Substitutions in a minibinder against a HEPN domain-containing protein

The target is a HEPN domain-containing protein from Butyrivibrio.

Target sequence: MKKNGFCTFYKNLYFGKTVKRHSLVKWKLYHGSGQFTIFCLVRAMNENDQLEIIHSAFLKQAYYREHPAYIYGIAGSYEEALDMVVDISNRACEAGMEGQLIEYLDKNA

Starting binder sequence: SVREAQRAILRHVFGQVPENPNRPPVEFTRAELRDLLRQFMGEQGVPPMPDDELVAEAEALGVRIYEPN

In silico complex, binder last:
């Protein structure tokens, strides 16, 4: 029996302020079950990009069964996801890693 | 109306995320799109949008419609 889900999660996963029931939200994302308000910060697919925001329903695509999304953050709206990217960018800059968001996140796991 | 609600759902899900050539294309079958609408609207919302309208709305939002093999 296959146990592969549609995504995996960053160890220090970011949650937007409006996101409730964290375990349930993660369970639904793992199973590719879209949630109307939930947007995800995922690792971009090439080395020149860093973070991408997708709606949780994107995970239902068969592609993600073969290539699970790596999720750094979960937000309750697109706007909250944008704010989360800004916050991560600011933290990376404070750490001397301006423009190196994925390197920052991975080193600070 | 139900059709207006269905269009709003598609725009909410697909219309806020900019195209990015570096991620996989956003690809759905018609059945997957109907399942998405059913999930977010409940069963009473599923039948009204005809396939050609569903495809046109999704493609206008950057979704590629494919047929399973």
């Amino acid at each position: 029996m296959k146990k592969n889900g549609f995504c995996t999660f960053y160890k220090n996963l970011y949650f937007g302020k409006t996101v409730k029931r964290h375990s349930l939200v993660k369970w639904k994302l793992y199973h590719g079950s879209g949630q109307f308000t939930i947007f995800c910060l995922v690792r971009a697919m090439n080395e020149n990009d860093q973070l991408e925001i997708i709606h949780s329903a994107f995970l239902k695509q068969a592609y993600y069964r073969e290539h699970p999304a790596y999720i750094y953050g979960i937000a309750g709206s697109y706007e909250e996801a944008l704010d989360m990217v800004v916050d991560i960018s600011n933290r990376a800059c404070e750490a001397g890693m301006e423009g190196q968001l994925i390197e920052y996140l991975d080193k600070n796991a | 109306s139900v059709r207006e609600a269905q269009r709003a759902i598609l725009r909410h899900v697909f219309g806020q995320v900019p195209e990015n050539p570096n991620r996989p294309p956003v690809e759905f079958t018609r059945a997957e799109l109907r399942d998405l609408l059913r999930q977010f609207m409940g069963e009473q919302g599923v039948p009204p949008m005809p396939d050609d309208e569903l495809v046109a709305e999704a493609e206008a939002l950057g979704v590629r419609i494919y047929e399973p093999n």

Every structure here is computed rather than measured, so take each effect on binding as a prediction.

1. We begin with F14W+V17Q+P18W, in the binder's first helix. Phe14 rests on target Phe58, Val17 meets target Ile54 and Phe58, and Pro18 grazes target Tyr78. The variant shows poorer predicted binding, so the starting design remains our parent sequence. No reliable complex emerges; a bulkier ring or a polar glutamine may suit this hydrophobic patch badly.

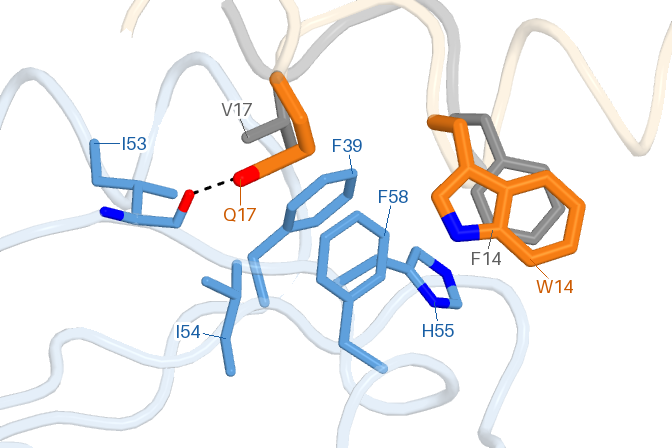
V17Q and F14W near target Ile54, His55 and Phe58, with old side chains gray, new ones orange and target residues blue. Dashes in these pictures mark polar contacts in a single prediction; the text counts only contacts that most of the models share.

2. Now take N20M+Q39E. The binder's loop residue Asn20 hydrogen-bonds to target Glu52, and Gln39, in its second helix, to the backbone of target Gly34. With these substitutions, predicted affinity will probably stay put, and we keep the parent sequence. Met20 lies against target Glu52 and Glu39 forms a salt bridge with target Lys60, perhaps just offsetting the lost hydrogen bonds.

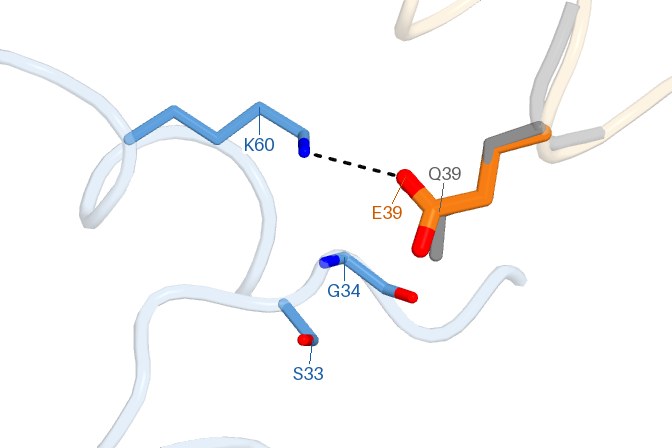
Q39E beside target Ser33, Gly34 and Lys60.

3. V13N+N22K changes a helix valine that contacts target His55 and a loop asparagine that hydrogen-bonds to target Asn46 and Asp49. The computed verdict on binding: greatly worsened. The binder cannot be placed with confidence, so we can only suspect the cost of burying an amide or losing those bonds.

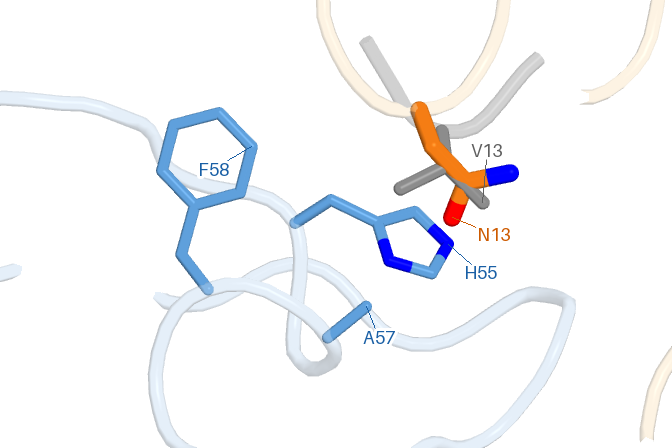
V13N beside target His55, Ala57 and Phe58.

4. Consider Q16R+E27Q+Q44N. Binder Gln16 lies against target Tyr78, Glu27 in the first strand brushes target Gln61, and Gln44 in the second helix has no regular partner. Relative to the parent sequence, this step is predicted to benefit binding, and we carry it forward. Arg16 stays on target Tyr78, Gln27 gains a backbone hydrogen bond with target Gln61, and Pro18 settles against target Glu52 and Ile54. The new bond may help, but no substitution is tested alone.

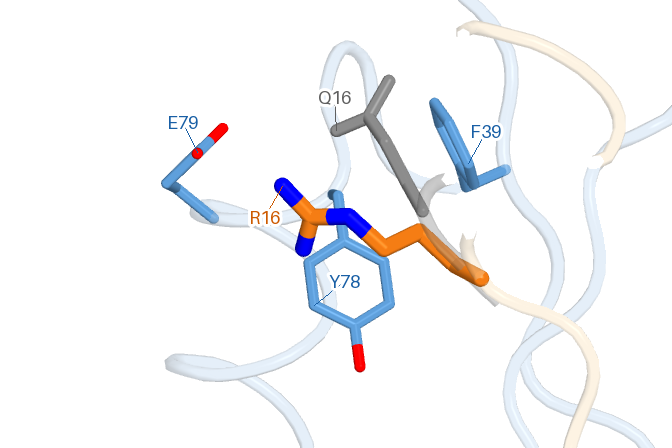
Q16R beside target Phe39, Tyr78 and Glu79.

5. Next comes H12V+E59R. His12, in the binder's first helix, contacts target Phe36 and Phe39 and hydrogen-bonds to the former's backbone; Glu59, in the third helix, makes no lasting contact. The variant's modelled affinity decreases, and we set it aside. Val12 retains only target Phe36, and binder Leu36 leaves target Ala57. Those losses could matter, but so could the charge reversal at 59.

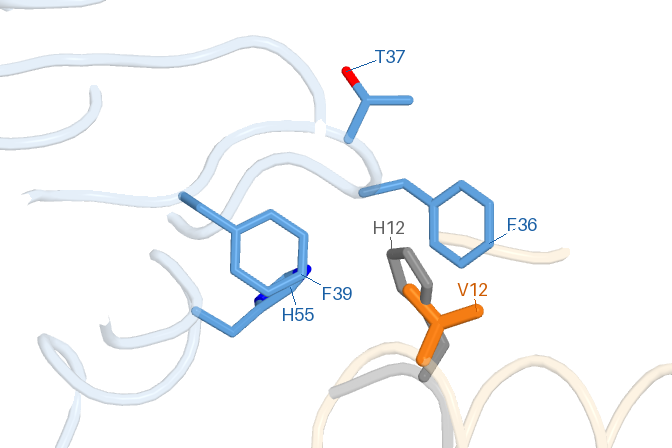
H12V beside target Phe36, Phe39 and His55.

6. In N20L+N22Y+F40V, the loop asparagines being replaced contact target Glu52 and Asn46, respectively. Binder Phe40, in the second helix, nestles among target Gly34, Gln35, Phe36 and His55. In this model, the step appears to leave the binder far worse at binding. No dependable arrangement is found. Valine may be too small to fill the ring's space, though the loop changes could also contribute.

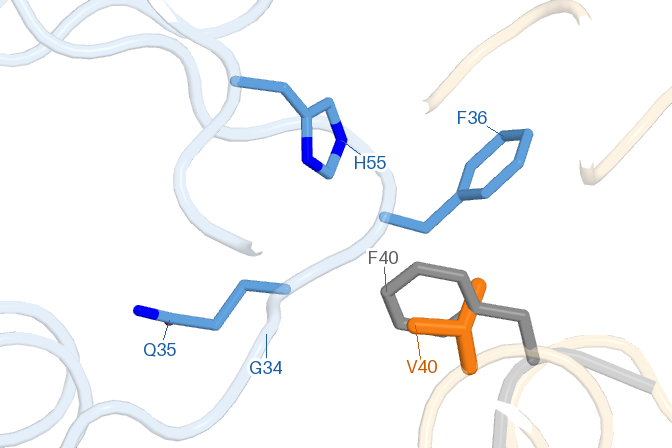
F40V among target Gly34, Gln35, Phe36 and His55.

7. With F14W+V17S+N22G we revisit binder Phe14, which sits on target Phe58, and Val17, which now only skims it; Asn22 touches target Asn46. The variant shows poorer computed binding and has no trustworthy placement. Both steps containing tryptophan at 14 also make 17 polar, so we cannot separate crowding from lost hydrophobicity, and glycine may loosen the loop besides.

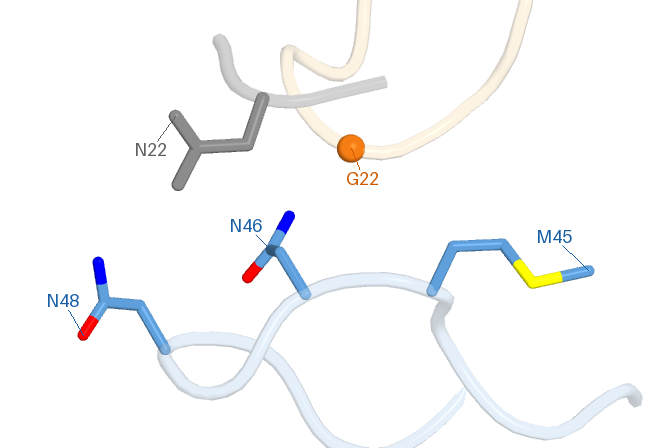
N22G near target Met45, Asn46 and Asn48.

8. H12M+P24N replaces the histidine on target Phe36 and Phe39, and a loop proline on target Met45 and Tyr63. Given this pair, modelled affinity will probably decrease, so the parent sequence stands. Met12 reaches target Phe36 and His55 without the hydrogen bond, while Asn24 hardly meets the proline's partners. A polar side chain plausibly suits that greasy surface less well.

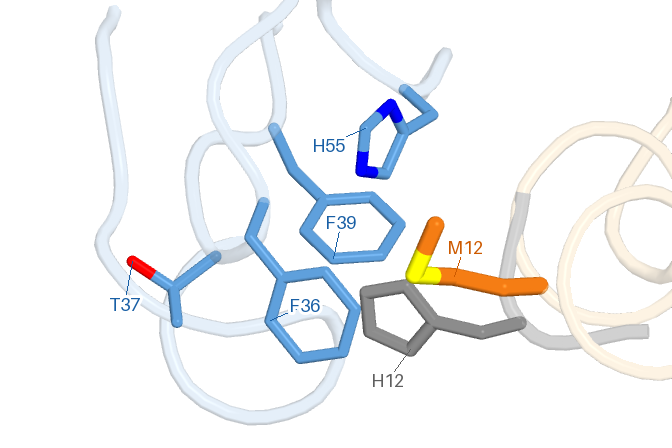
H12M beside target Phe36, Phe39 and His55.

9. Turn to F28A+E32H+F40D. Binder Phe28, in the first strand, contacts target Lys60 and Gln61; Glu32, in the second helix, also meets that lysine; and Phe40 occupies the site by target Phe36 and His55. The predicted verdict on binding: much worsened. There is no credible complex to inspect, but removing both rings and putting a charge in a largely nonpolar site is probably costly.

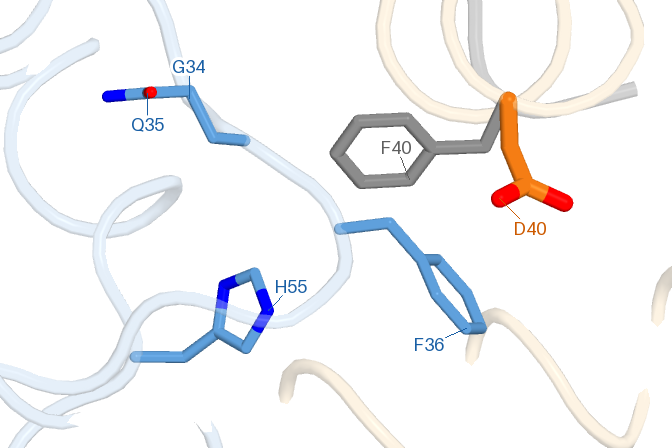
F40D, overlaid on the earlier design's pose, with target Gly34, Gln35, Phe36 and His55.

10. H12V+P24I+Y66R returns to the histidine on target Phe36 and Phe39 and the proline on target Met45 and Tyr63; Tyr66, in the binder's second strand, has no stable contact. This step is predicted to be highly beneficial for binding and becomes the parent sequence. Val12 touches target Phe36, as binder Val13 and Asn44 now do, and Ile24 keeps the proline's partners. Since H12V also appears in step 5, its companions probably make the difference. Isoleucine may fit the hydrophobic surface better, though the contacts do not settle this.

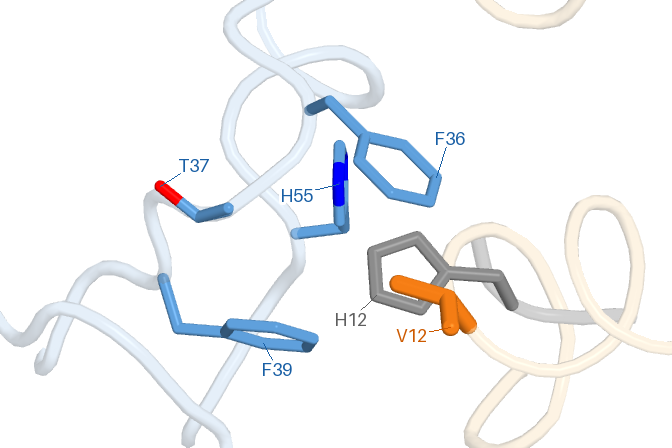
H12V near target Phe36, Thr37, Phe39 and His55.

11. Now look at F14Y+R16E+E43I. Binder Phe14 contacts target Phe58, Arg16 lies on target Tyr78, and Glu43 in the second helix grazes target Phe36. The variant's expected affinity drops sharply, and its position on the target is uncertain. Glutamate at 16 might be repelled by target Glu79, or the added hydroxyl at 14 might be hard to bury.

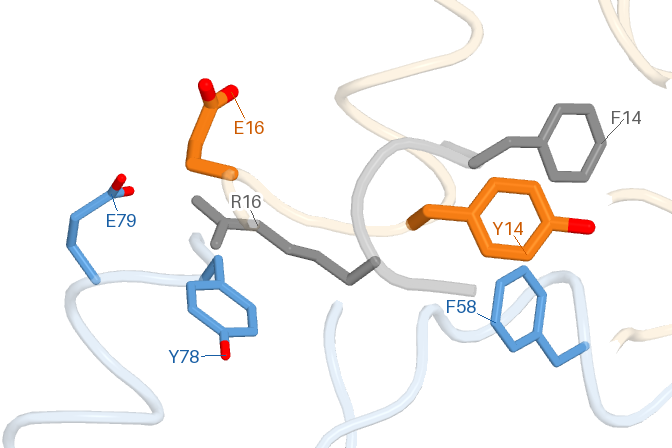
R16E and F14Y, overlaid on the earlier design's pose, with target Phe58, Tyr78 and Glu79.

12. E19A+Q39E alters a first-helix glutamate with no consistent partner and the glutamine bonded to the backbone of target Gly34. In this model, the pair appears to leave the binder much worse at binding. Yet Glu39 keeps that bond and adds a salt bridge with target Lys60. Binder Val13 and Asn44 lose target Phe36, which may outweigh the gain, and we cannot exclude an effect of E19A.

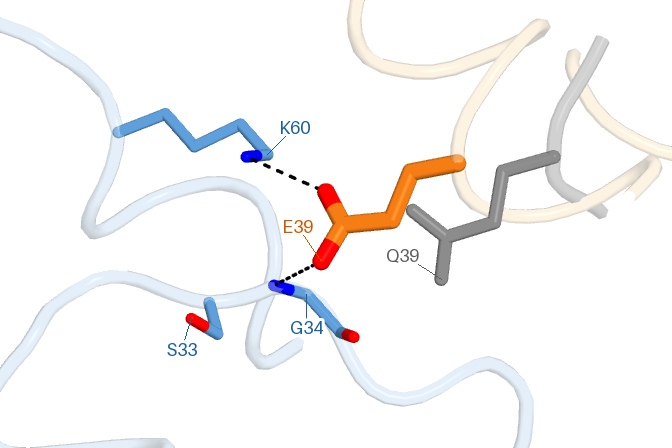
Q39E near target Ser33, Gly34 and Lys60.

13. In P18A+M41F, binder Pro18 only brushes target Phe58, and Met41 in the second helix has no persistent target contact. The variant shows better predicted binding, and we adopt it. Neither new residue steadily touches the target, but Val12 gains target Phe39, Val17 gains target Phe58, and Asn20 hydrogen-bonds to target Asp49. The effect seems indirect, perhaps through a more regular helix or a better-filled core.

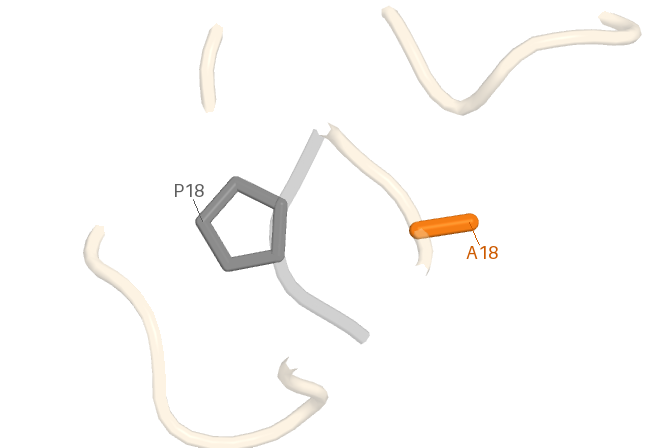
P18A, with the earlier binder overlaid on the variant's pose and no target residue near enough to draw.

14. V12R+R23P replaces the valine on target Phe36 and Phe39 and a loop arginine salt-bridged to target Glu52. With this pair, computed affinity will probably fall steeply, so we keep the parent sequence. No convincing complex results. Proline cannot make the salt bridge, and a charge at 12 may disturb the aromatic patch.

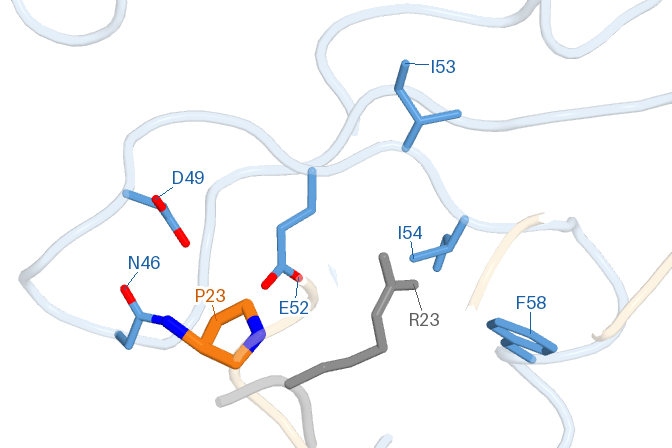
R23P near target Asn46, Asp49 and Glu52.

15. Take I9F+N20G. Ile9, in the binder's first helix, leans on target Phe36, and Asn20 bonds to target Asp49. The modelled verdict on binding: severely worsened. Without a reliable placement, we can only infer that the ring crowds its neighbour or that glycine sacrifices a hydrogen bond and loop rigidity.

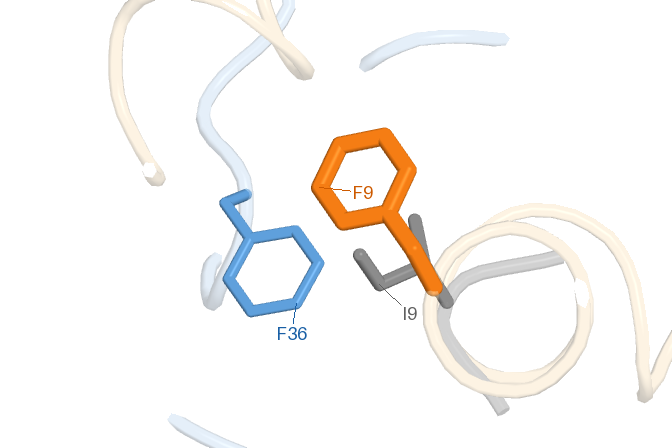
I9F beside target Phe36.

16. R16N+F28Y+L36F changes residues in the first helix, first strand and second helix that contact target Tyr78, Gln61 and Ala57, respectively. Relative to the parent sequence, the step is predicted to be very detrimental to binding, and we discard it. The bound geometry is unresolved; asparagine may be too short, or the larger side chains may not fit.

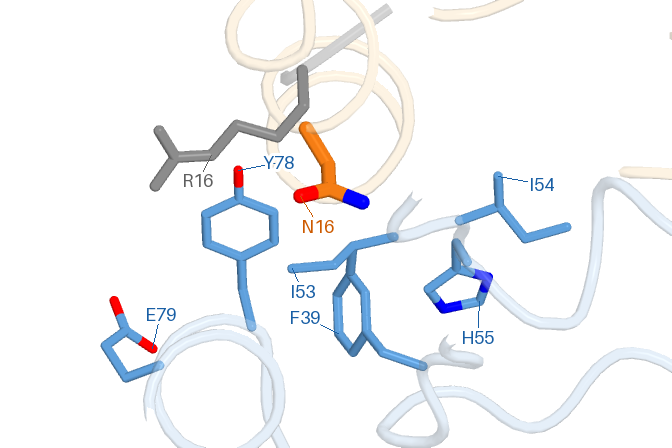
R16N near target Phe39, Tyr78 and Glu79.

The best design comes from step 13 and is predicted to bind far better than the start, with a confidently modelled interface. It carries H12V+Q16R+P18A+P24I+E27Q+M41F+Q44N+Y66R.

Final binder sequence: SVREAQRAILRVVFGRVAENPNRIPVQFTRAELRDLLRQFFGENGVPPMPDDELVAEAEALGVRIREPN

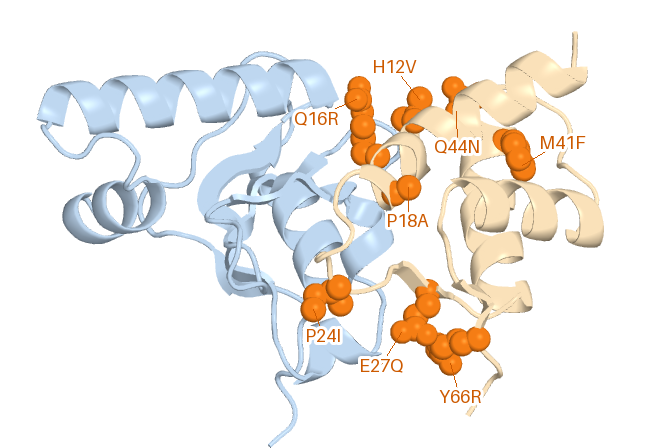
The whole final complex, with the target pale blue, the binder pale orange and side chains that differ from the start as orange spheres.

So what does this target want? The predictions favor a closely fitted hydrophobic face: binder Ile9, Val12, Val13 and Phe40 around target Phe36; binder Phe14, Val17 and Val26 on target Phe58; Leu36 on target Ala57; and Ile24 on target Met45 and Tyr63. Around that face, they favor the long Arg16 against target Tyr78, Arg23 paired with target Glu52, and hydrogen bonds from binder Asn20, Gln27 and Gln39 to target Asp49, Gln61 and Gly34, respectively.

They disfavor variants that enlarge binder positions 9, 14 or 36, make 13, 17 or 24 polar, shrink 40, or put glycine in the loop, and an added salt bridge from 39 to target Lys60 brings no evident gain. Because the substitutions always come in groups, each single-position preference remains an inference.